The target was RelE, the toxin of a bacterial toxin-antitoxin addiction module.

Target sequence: MLKLIVTKQFESDFKKIPLEIKKITEIFLNSLKENPFDDNLKIKKLKGLNGNYWRLKVNFHYRLIYSITKDSIILHRIRHRKDIYRDF

Starting antibody Fv: VH: EVQLQQSGVELVRAGSSVKMSCKASGYTFTNDSMNWVKQRPGQGLEWIGYNYPDDGNTAYNEKFKGKTTLTVDKSSSTAYMQLRSLTSEDSAVYFCARIPAFSFSGSFRYWGQGTTLTVSS VL: DIQMTQIPSSLSASLGDRVSISCRASQDVKQLLNWYQQKPDGTIKLLIYFADVLKSGVPSRFSGSGSGTDYSLTISNLEQEDIATYFCQQGDEKPATFGGGTKLEIK

In silico complex, binder last:
């Protein structure tokens, strides 16, 4: 059984994003729970980081960073693509 | 797939108490809230309150404070609702339902089958 | 509390018809508006969330729309399995509140 862990940074980011992006994020999380390896998910593994980090293309402008552990999915950031890696 | 299995039909006398259960299985996130909803015959749905199984955080619809007690047993993945001082107004179908831990929509994504409570004099 | 008004309370239609159910909130609910189907056996499931997002596995003949205080559920090409009672629910403020329901029958 997995846990969904929402970091404080993700909560802060989520409050700032447009409603359309909030909708897509909830759709993604429901899909990720059902099939984390679905080829239709627009995800990319991030190289050069310690840990199993992934990036989701939410739409043309927005990105979501999450990581996967043995028992958890951890949500780290959701921001415009120009800001997503700042201080990461 | 997430499944919510509720306890069976309850027939109880007015003035007494009842405790019904909702057991969760197959869900992927332990920090979803467990909610309870009342449906009287010919009436709509009323939200009663929730627990979070993770930390036991509980909130009630003001209408149901004093009538209800919501608890959770994390070890068995089972939530409980106790109703006290039963009257005929408490006769209803009671549903448990879960809101995913990260749901901005506030939607009840998973539902139990309902427990029918009949209060007799 | 936010009051939710559903119209109509009951609806009779033929197979293949297109029907719409109206849901009005007493204040802006910012598209945090969800729709549920209750089958005759009493089971309830989520159909639509965020006013217009179809839950996975729900047939595409179901659709939702609206903003502010006014929302609707549309069912195109009615099928026998669509016999149910439909409820709207706002997720904007606690307590969560539901519309009074719309009972759909196939004549």

The site joined the target's N-terminal strand (Lys3, Leu4, Val6) to a helical surface bearing hydrophobic residues (Phe10, Phe14, Leu19, Ile27, Leu29) and polar ones (Lys22, Lys23, Glu26, Asn30, Lys33). Numbering ran sequentially along each chain, without an antibody scheme. Every structure and every gain, loss or tie below was a computational estimate, not a measurement. Each mutant was built on and compared with the best design so far, the incumbent.

## Mutant 1: heavy-chain S105E + R109H

In CDR-H3, Ser105 hydrogen-bonded to target Glu26 through both backbone and side chain, and Arg109 rested against target Asn30. Grafting S105E + R109H onto the starting design was predicted to loosen its grip greatly. No reliable pose emerged. Glutamate beside Glu26 would probably be repelled, though the two changes could not be judged separately.

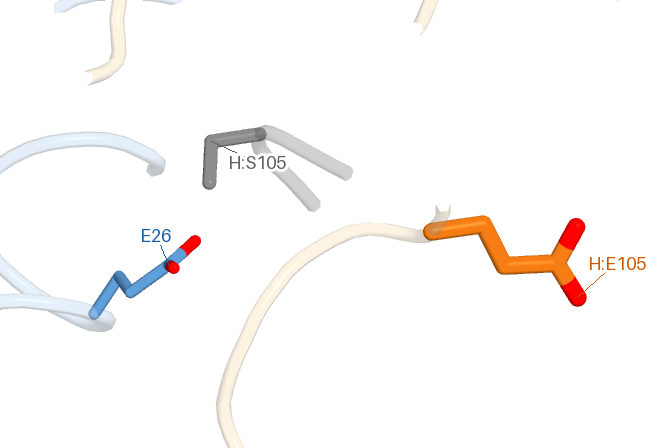
Heavy-chain S105E near target Glu26, laid onto the earlier design's pose, with the old side chain gray, the new one orange and target residues blue. The close-ups each come from a single predicted structure, whose polar contacts are dashed; only those that persist from model to model count as bonds in the text.

## Mutant 2: heavy-chain F102V + S103G

Phe102 lay against target Val6, Phe10, Phe14 and Leu29, while Ser103 hydrogen-bonded to Glu26. F102V + S103G, applied to this binder, yielded a far looser predicted binder, with no dependable pose. A β-branched valine next to a flexible glycine may have altered the shape of CDR-H3, but the cause remained unresolved.

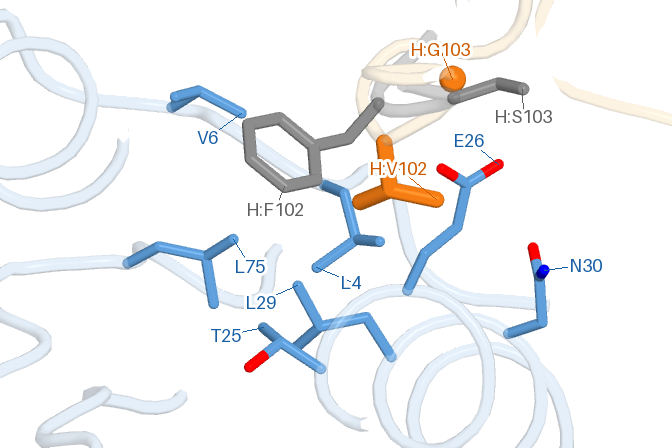
Heavy-chain F102V + S103G with target Leu4, Val6, Glu26 and Leu29.

## Mutant 3: light-chain Q31E

Gln31 of CDR-L1 leaned on target Leu19. On this prediction, Q31E would make binding weaker. The complex could not be modelled with confidence. Glutamate keeps glutamine's size, so the penalty may have come from placing a charge against a hydrophobic side chain.

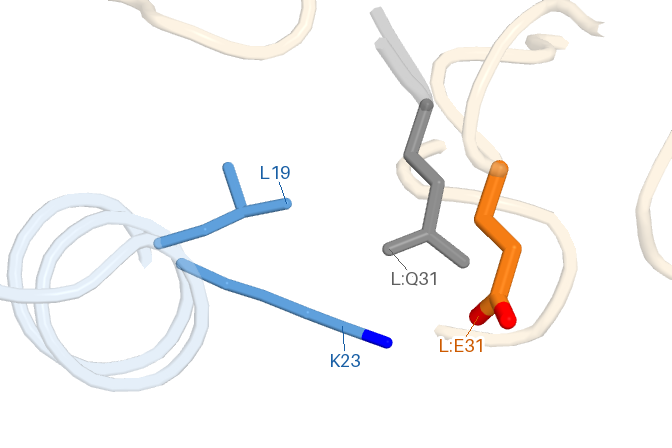
Light-chain Q31E with target Leu19 and Lys23.

## Mutant 4: light-chain V53I

Val53 of CDR-L2 packed against target Ile27. Grafting V53I onto the incumbent loosened its modelled grip sharply and left its placement uncertain. The extra methylene might have crowded a snug contact, but no contacts were available to explain so large an effect.

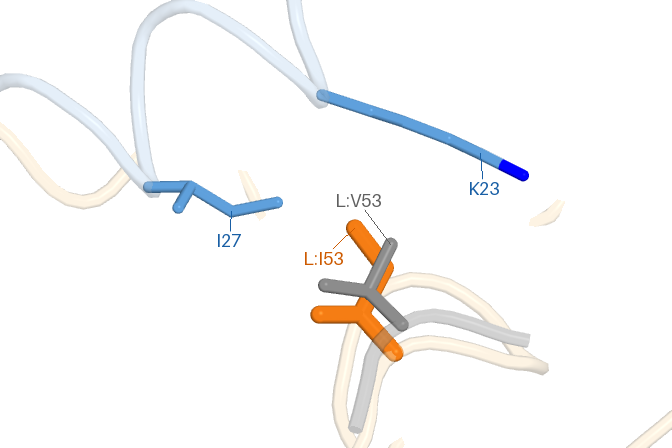
Light-chain V53I with target Lys23 and Ile27.

## Mutant 5: heavy-chain Y27F + T30I

In CDR-H1, Tyr27 had no consistent contact with the target, and Thr30 touched target Met1. Y27F + T30I yielded a tighter predicted binder, which became the incumbent.

Phe27 only grazed target Lys33 and Glu34. Ile30 packed against Met1 and Lys3 and formed a backbone-to-backbone hydrogen bond with Leu2, while the backbone of heavy-chain Ala101 gained a bond to Lys33. A larger nonpolar side chain plausibly settled the loop against the target's N-terminus, although this mutant alone could not divide the credit.

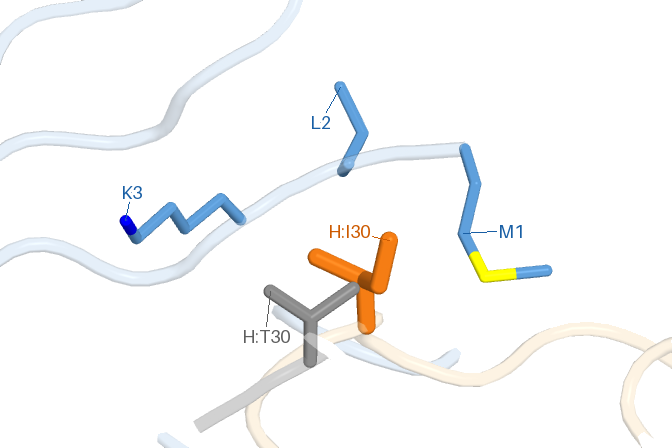
Heavy-chain T30I with target Met1, Leu2 and Lys3.

## Mutant 6: light-chain F50R

Phe50 of CDR-L2 lay against target Lys23 and Glu26, with a backbone hydrogen bond to Lys23. On this prediction, F50R would make binding much weaker. No trustworthy pose was found. Arginine probably fitted poorly because it replaced a flat ring with a positive charge near target Lys22 and Lys23.

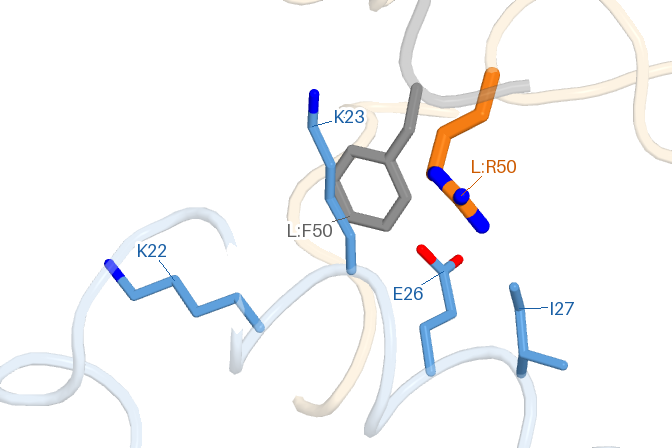
Light-chain F50R with target Lys22, Lys23, Glu26 and Ile27.

## Mutant 7: heavy-chain A101N

Ala101 of CDR-H3 touched target Leu4 and hydrogen-bonded through its backbone to Lys33. Grafting A101N onto the incumbent improved its predicted grip, and the change was carried forward. In place of those contacts, Asn101 hydrogen-bonded to the backbone of Leu4. A short amide suits the exposed edge of a strand, and it likely added an anchor that a methyl group could not provide.

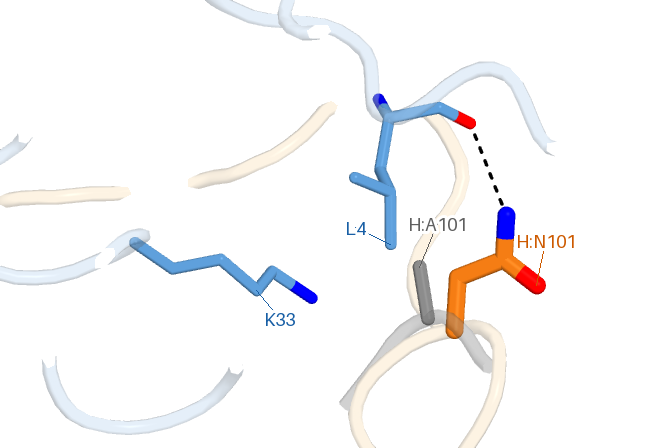
Heavy-chain A101N with target Leu4 and Lys33.

## Mutant 8: heavy-chain R109N

Arg109 still lay along target Asn30. R109N yielded a much looser binder in the calculation. Asn109 hardly reached Asn30, and the pose shifted. Heavy-chain Phe102 picked up target Leu4 and Glu26, but heavy-chain Phe29 came off Leu2, Lys3 and Leu4. Arginine's reach apparently helped hold the Fv in register across the site.

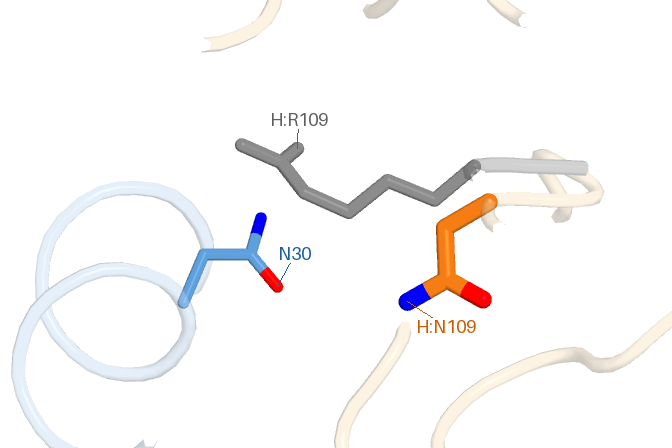
Heavy-chain R109N with target Asn30.

## Mutant 9: heavy-chain I30S + S105E

Ile30 covered target Met1 and Lys3 and paired with the Leu2 backbone, while Ser105 hydrogen-bonded to Glu26. On this prediction, I30S + S105E would make binding far weaker. Ser30 merely brushed Lys3, and Glu105 sat close to the like charge of Glu26. The Fv moved, and heavy-chain Phe29 lost the N-terminal strand. Both lost packing and repulsion were plausible causes.

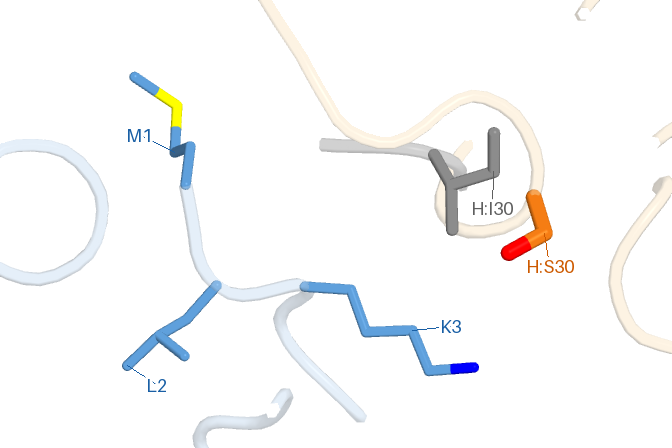
Heavy-chain I30S with target Met1, Leu2 and Lys3.

## Mutant 10: heavy-chain D32Q

Asp32 of CDR-H1 formed a salt bridge with target Lys33. Grafting D32Q onto the incumbent greatly loosened its computed grip, and no convincing pose remained. Neutral glutamine cannot form that bridge, which suggested that the charge pair helped position the loop.

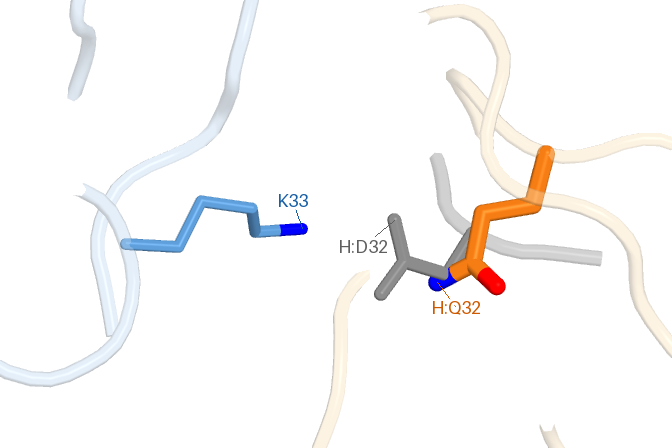
Heavy-chain D32Q with target Lys33.

## Mutant 11: heavy-chain R109K + light-chain F50W

Heavy-chain Arg109 contacted target Asn30. Light-chain Phe50 spanned Leu19, Lys22, Lys23 and Glu26, with a backbone bond to Lys23. Together, R109K + F50W yielded a looser predicted binder.

Lys109 hydrogen-bonded to Asn30, and Trp50 kept the packing while exchanging the Lys23 bond for one to Glu26. Both looked reasonable locally, yet heavy-chain Phe29 again left target Leu2, Lys3 and Leu4. That distant loss may have outweighed the new bonds, and neither change could be singled out.

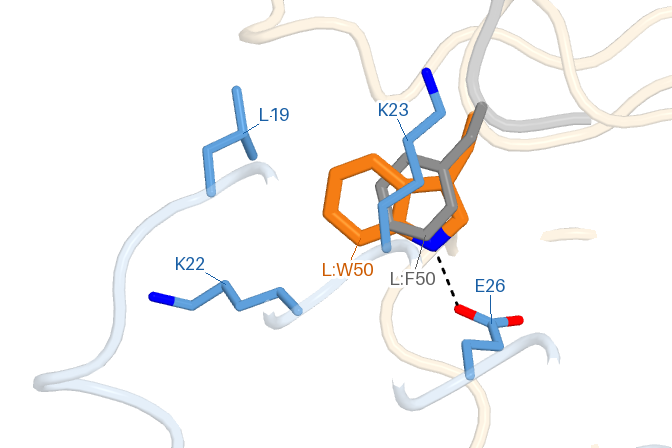
Light-chain F50W with target Leu19, Lys22, Lys23 and Glu26.

## Mutant 12: heavy-chain P100E

Pro100 of CDR-H3 made only glancing contact with target Asn30 and Lys33. On this prediction, P100E would make binding much weaker. Glu100 did form a salt bridge with Lys33, but heavy-chain Phe29 lost its packing on the strand. Proline may have served mainly to shape the loop, and the new acid may also have competed with heavy-chain Asp32 for the same lysine.

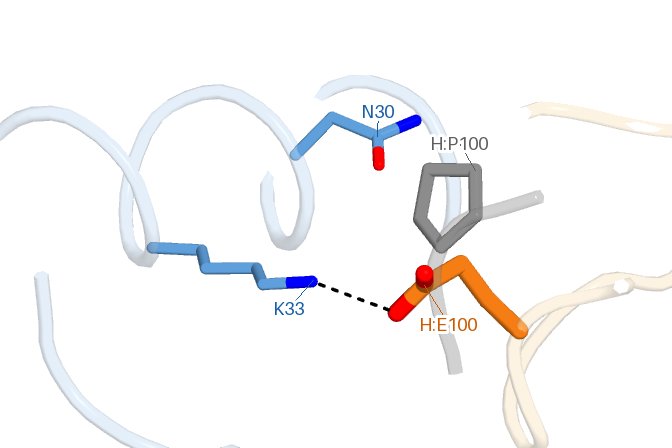
Heavy-chain P100E with target Asn30 and Lys33.

## Mutant 13: heavy-chain F29D + I30K

Phe29 nestled among target Leu2, Lys3, Leu4, Lys33 and Ile73, and Ile30 held Met1, Lys3 and the Leu2 backbone. Grafting F29D + I30K onto the incumbent was predicted to loosen its grip severely. The mutant had no reliable pose. Charging both residues probably dismantled the hydrophobic contact, with heavy-chain Lys30 also liable to repel target Lys3.

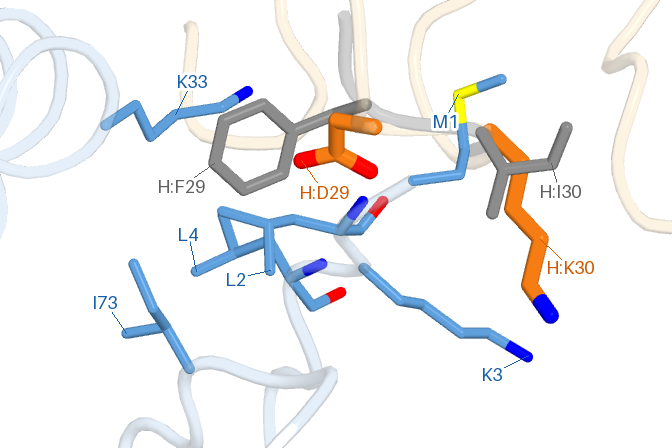
Heavy-chain F29D + I30K, laid onto the earlier design's pose, with target Met1, Leu2, Lys3, Leu4, Lys33 and Ile73.

## Mutant 14: heavy-chain S103A

Ser103 hydrogen-bonded to target Glu26. S103A yielded a tighter predicted binder and gave the new incumbent. Ala103 scarcely touched Glu26, and light-chain Phe50 lost both its Glu26 packing and its backbone bond to Lys23. These contacts did not explain the gain. The hydroxyl may have been redundant, since heavy-chain Phe104 and Ser105 also bonded to Glu26.

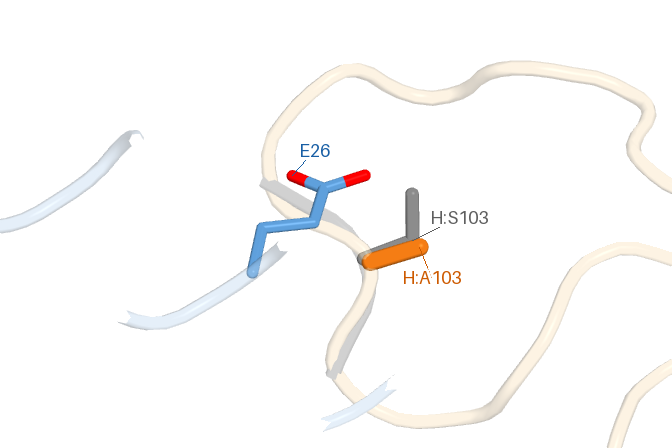
Heavy-chain S103A with target Glu26.

## Mutant 15: heavy-chain I30T

Ile30 still engaged target Met1, Lys3 and the Leu2 backbone. On this prediction, reverting it with I30T would make binding far weaker. Thr30 kept only a faint contact with Lys3, and heavy-chain Phe27 lost the packing it had by then acquired on Leu2, Lys33 and Pro36. This single change supported a role for isoleucine in the gain of mutant 5, probably by seating CDR-H1 as a whole.

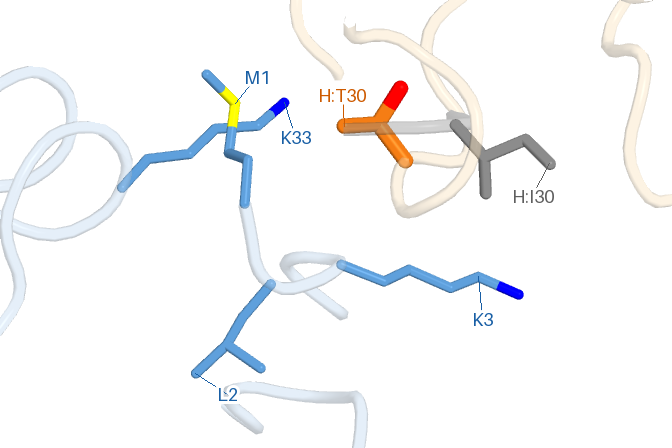
Heavy-chain I30T with target Met1, Leu2, Lys3 and Lys33.

## Mutant 16: heavy-chain F102S

Phe102 packed against target Val6, Phe10 and Phe14. Grafting F102S onto the incumbent left its predicted grip about the same, and the change was not kept. Ser102 touched Leu29, as heavy-chain Phe104 now did, while several contacts lapsed, including a salt bridge that heavy-chain Arg109 had formed with Glu34. The neighboring ring may have compensated. Loss of the Phe102 ring alone therefore seemed unlikely to explain mutant 2.

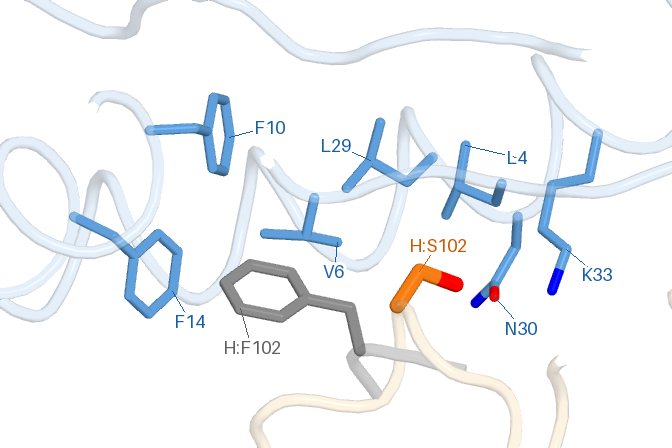
Heavy-chain F102S with target Val6, Phe10, Phe14 and Leu29.

## Mutant 17: heavy-chain N31S

Asn31 of CDR-H1 rested on target Lys3 and hydrogen-bonded to the Leu4 backbone. N31S yielded a looser binder in the model. Ser31 retained both interactions, so the local contacts offered no explanation. Elsewhere, heavy-chain Phe27 lost target Pro36 and light-chain Gln31 lost a hydrogen bond to Lys23, hinting at a subtle change in seating.

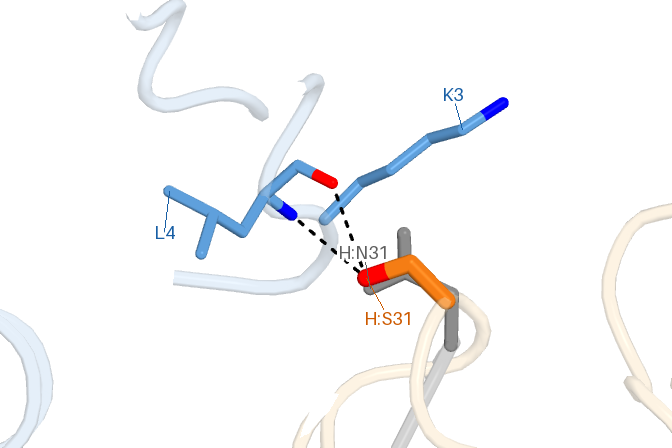
Heavy-chain N31S with target Lys3 and Leu4.

## Mutant 18: heavy-chain F102S + R109H

Phe102 contacted target Val6, Phe10 and Phe14, while Arg109 lay on Asn30 and formed a salt bridge with Glu34. On this prediction, F102S + R109H would make binding much weaker. Ser102 again touched Leu29, but His109 only skimmed Glu26 and Asn30. The pose shifted, costing heavy-chain Phe27 its Lys33 and Pro36 contacts and Phe29 its Ile73 contact. Since F102S alone was neutral, the shorter, largely uncharged histidine was the likely cause, at least in this pairing.

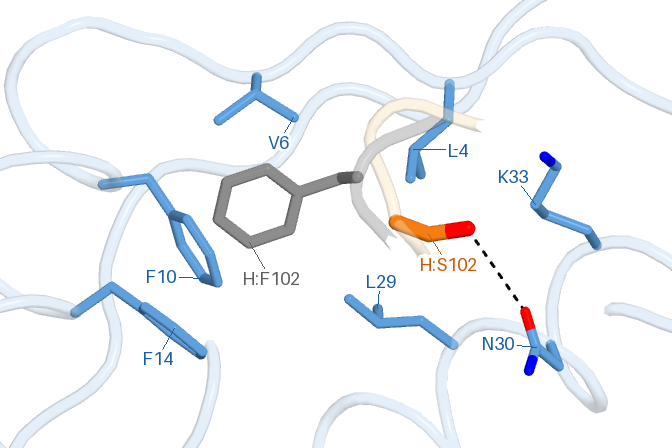
Heavy-chain F102S with target Val6, Phe10, Phe14 and Leu29.

## The resulting design

The best design was mutant 14, carrying heavy-chain Y27F + T30I + A101N + S103A on an unchanged light chain. It was predicted to bind far better than the start, with moderate confidence in the modelled interface.

Final sequence: VH: EVQLQQSGVELVRAGSSVKMSCKASGFTFINDSMNWVKQRPGQGLEWIGYNYPDDGNTAYNEKFKGKTTLTVDKSSSTAYMQLRSLTSEDSAVYFCARIPNFAFSGSFRYWGQGTTLTVSS VL: DIQMTQIPSSLSASLGDRVSISCRASQDVKQLLNWYQQKPDGTIKLLIYFADVLKSGVPSRFSGSGSGTDYSLTISNLEQEDIATYFCQQGDEKPATFGGGTKLEIK

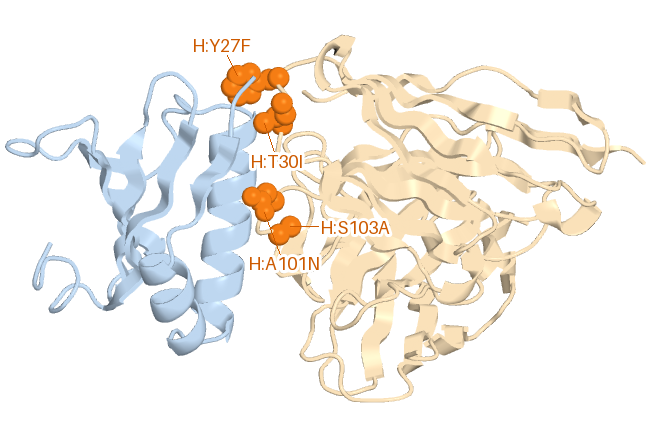
The whole final complex, with the target pale blue, the binder pale orange and side chains that differ from the start as orange spheres.

## What this target wanted

At the target's N-terminal strand, the predictions favored hydrophobic packing combined with backbone hydrogen bonds. Heavy-chain Phe29 and Ile30, flanked by Phe27, supplied the packing, and the amides of Asn31 and Asn101 met the Leu4 backbone. Several weaker mutants lost Phe29's hold on this strand even when changed far from it.

Along the helix, they favored an acid at heavy-chain 32 for target Lys33, a long arginine at heavy-chain 109 for Asn30 and Glu34, and a small hydrogen-bond donor at heavy-chain 105 for Glu26. Within CDR-H3, proline was preferred to glutamate at 100 and alanine to serine at 103, while 102 tolerated serine with Phe104 beside it. In the light chain, neutral Gln31, aromatic Phe50 and compact Val53 suited the surface from target Leu19 to Ile27.

The predictions argued against small polar residues at heavy-chain 30, shorter ones at heavy-chain 109, an acid facing target Glu26, and a positive charge beside target Lys22 and Lys23. A new hydrogen bond or salt bridge did not pay when the packing on the N-terminal strand was lost with it.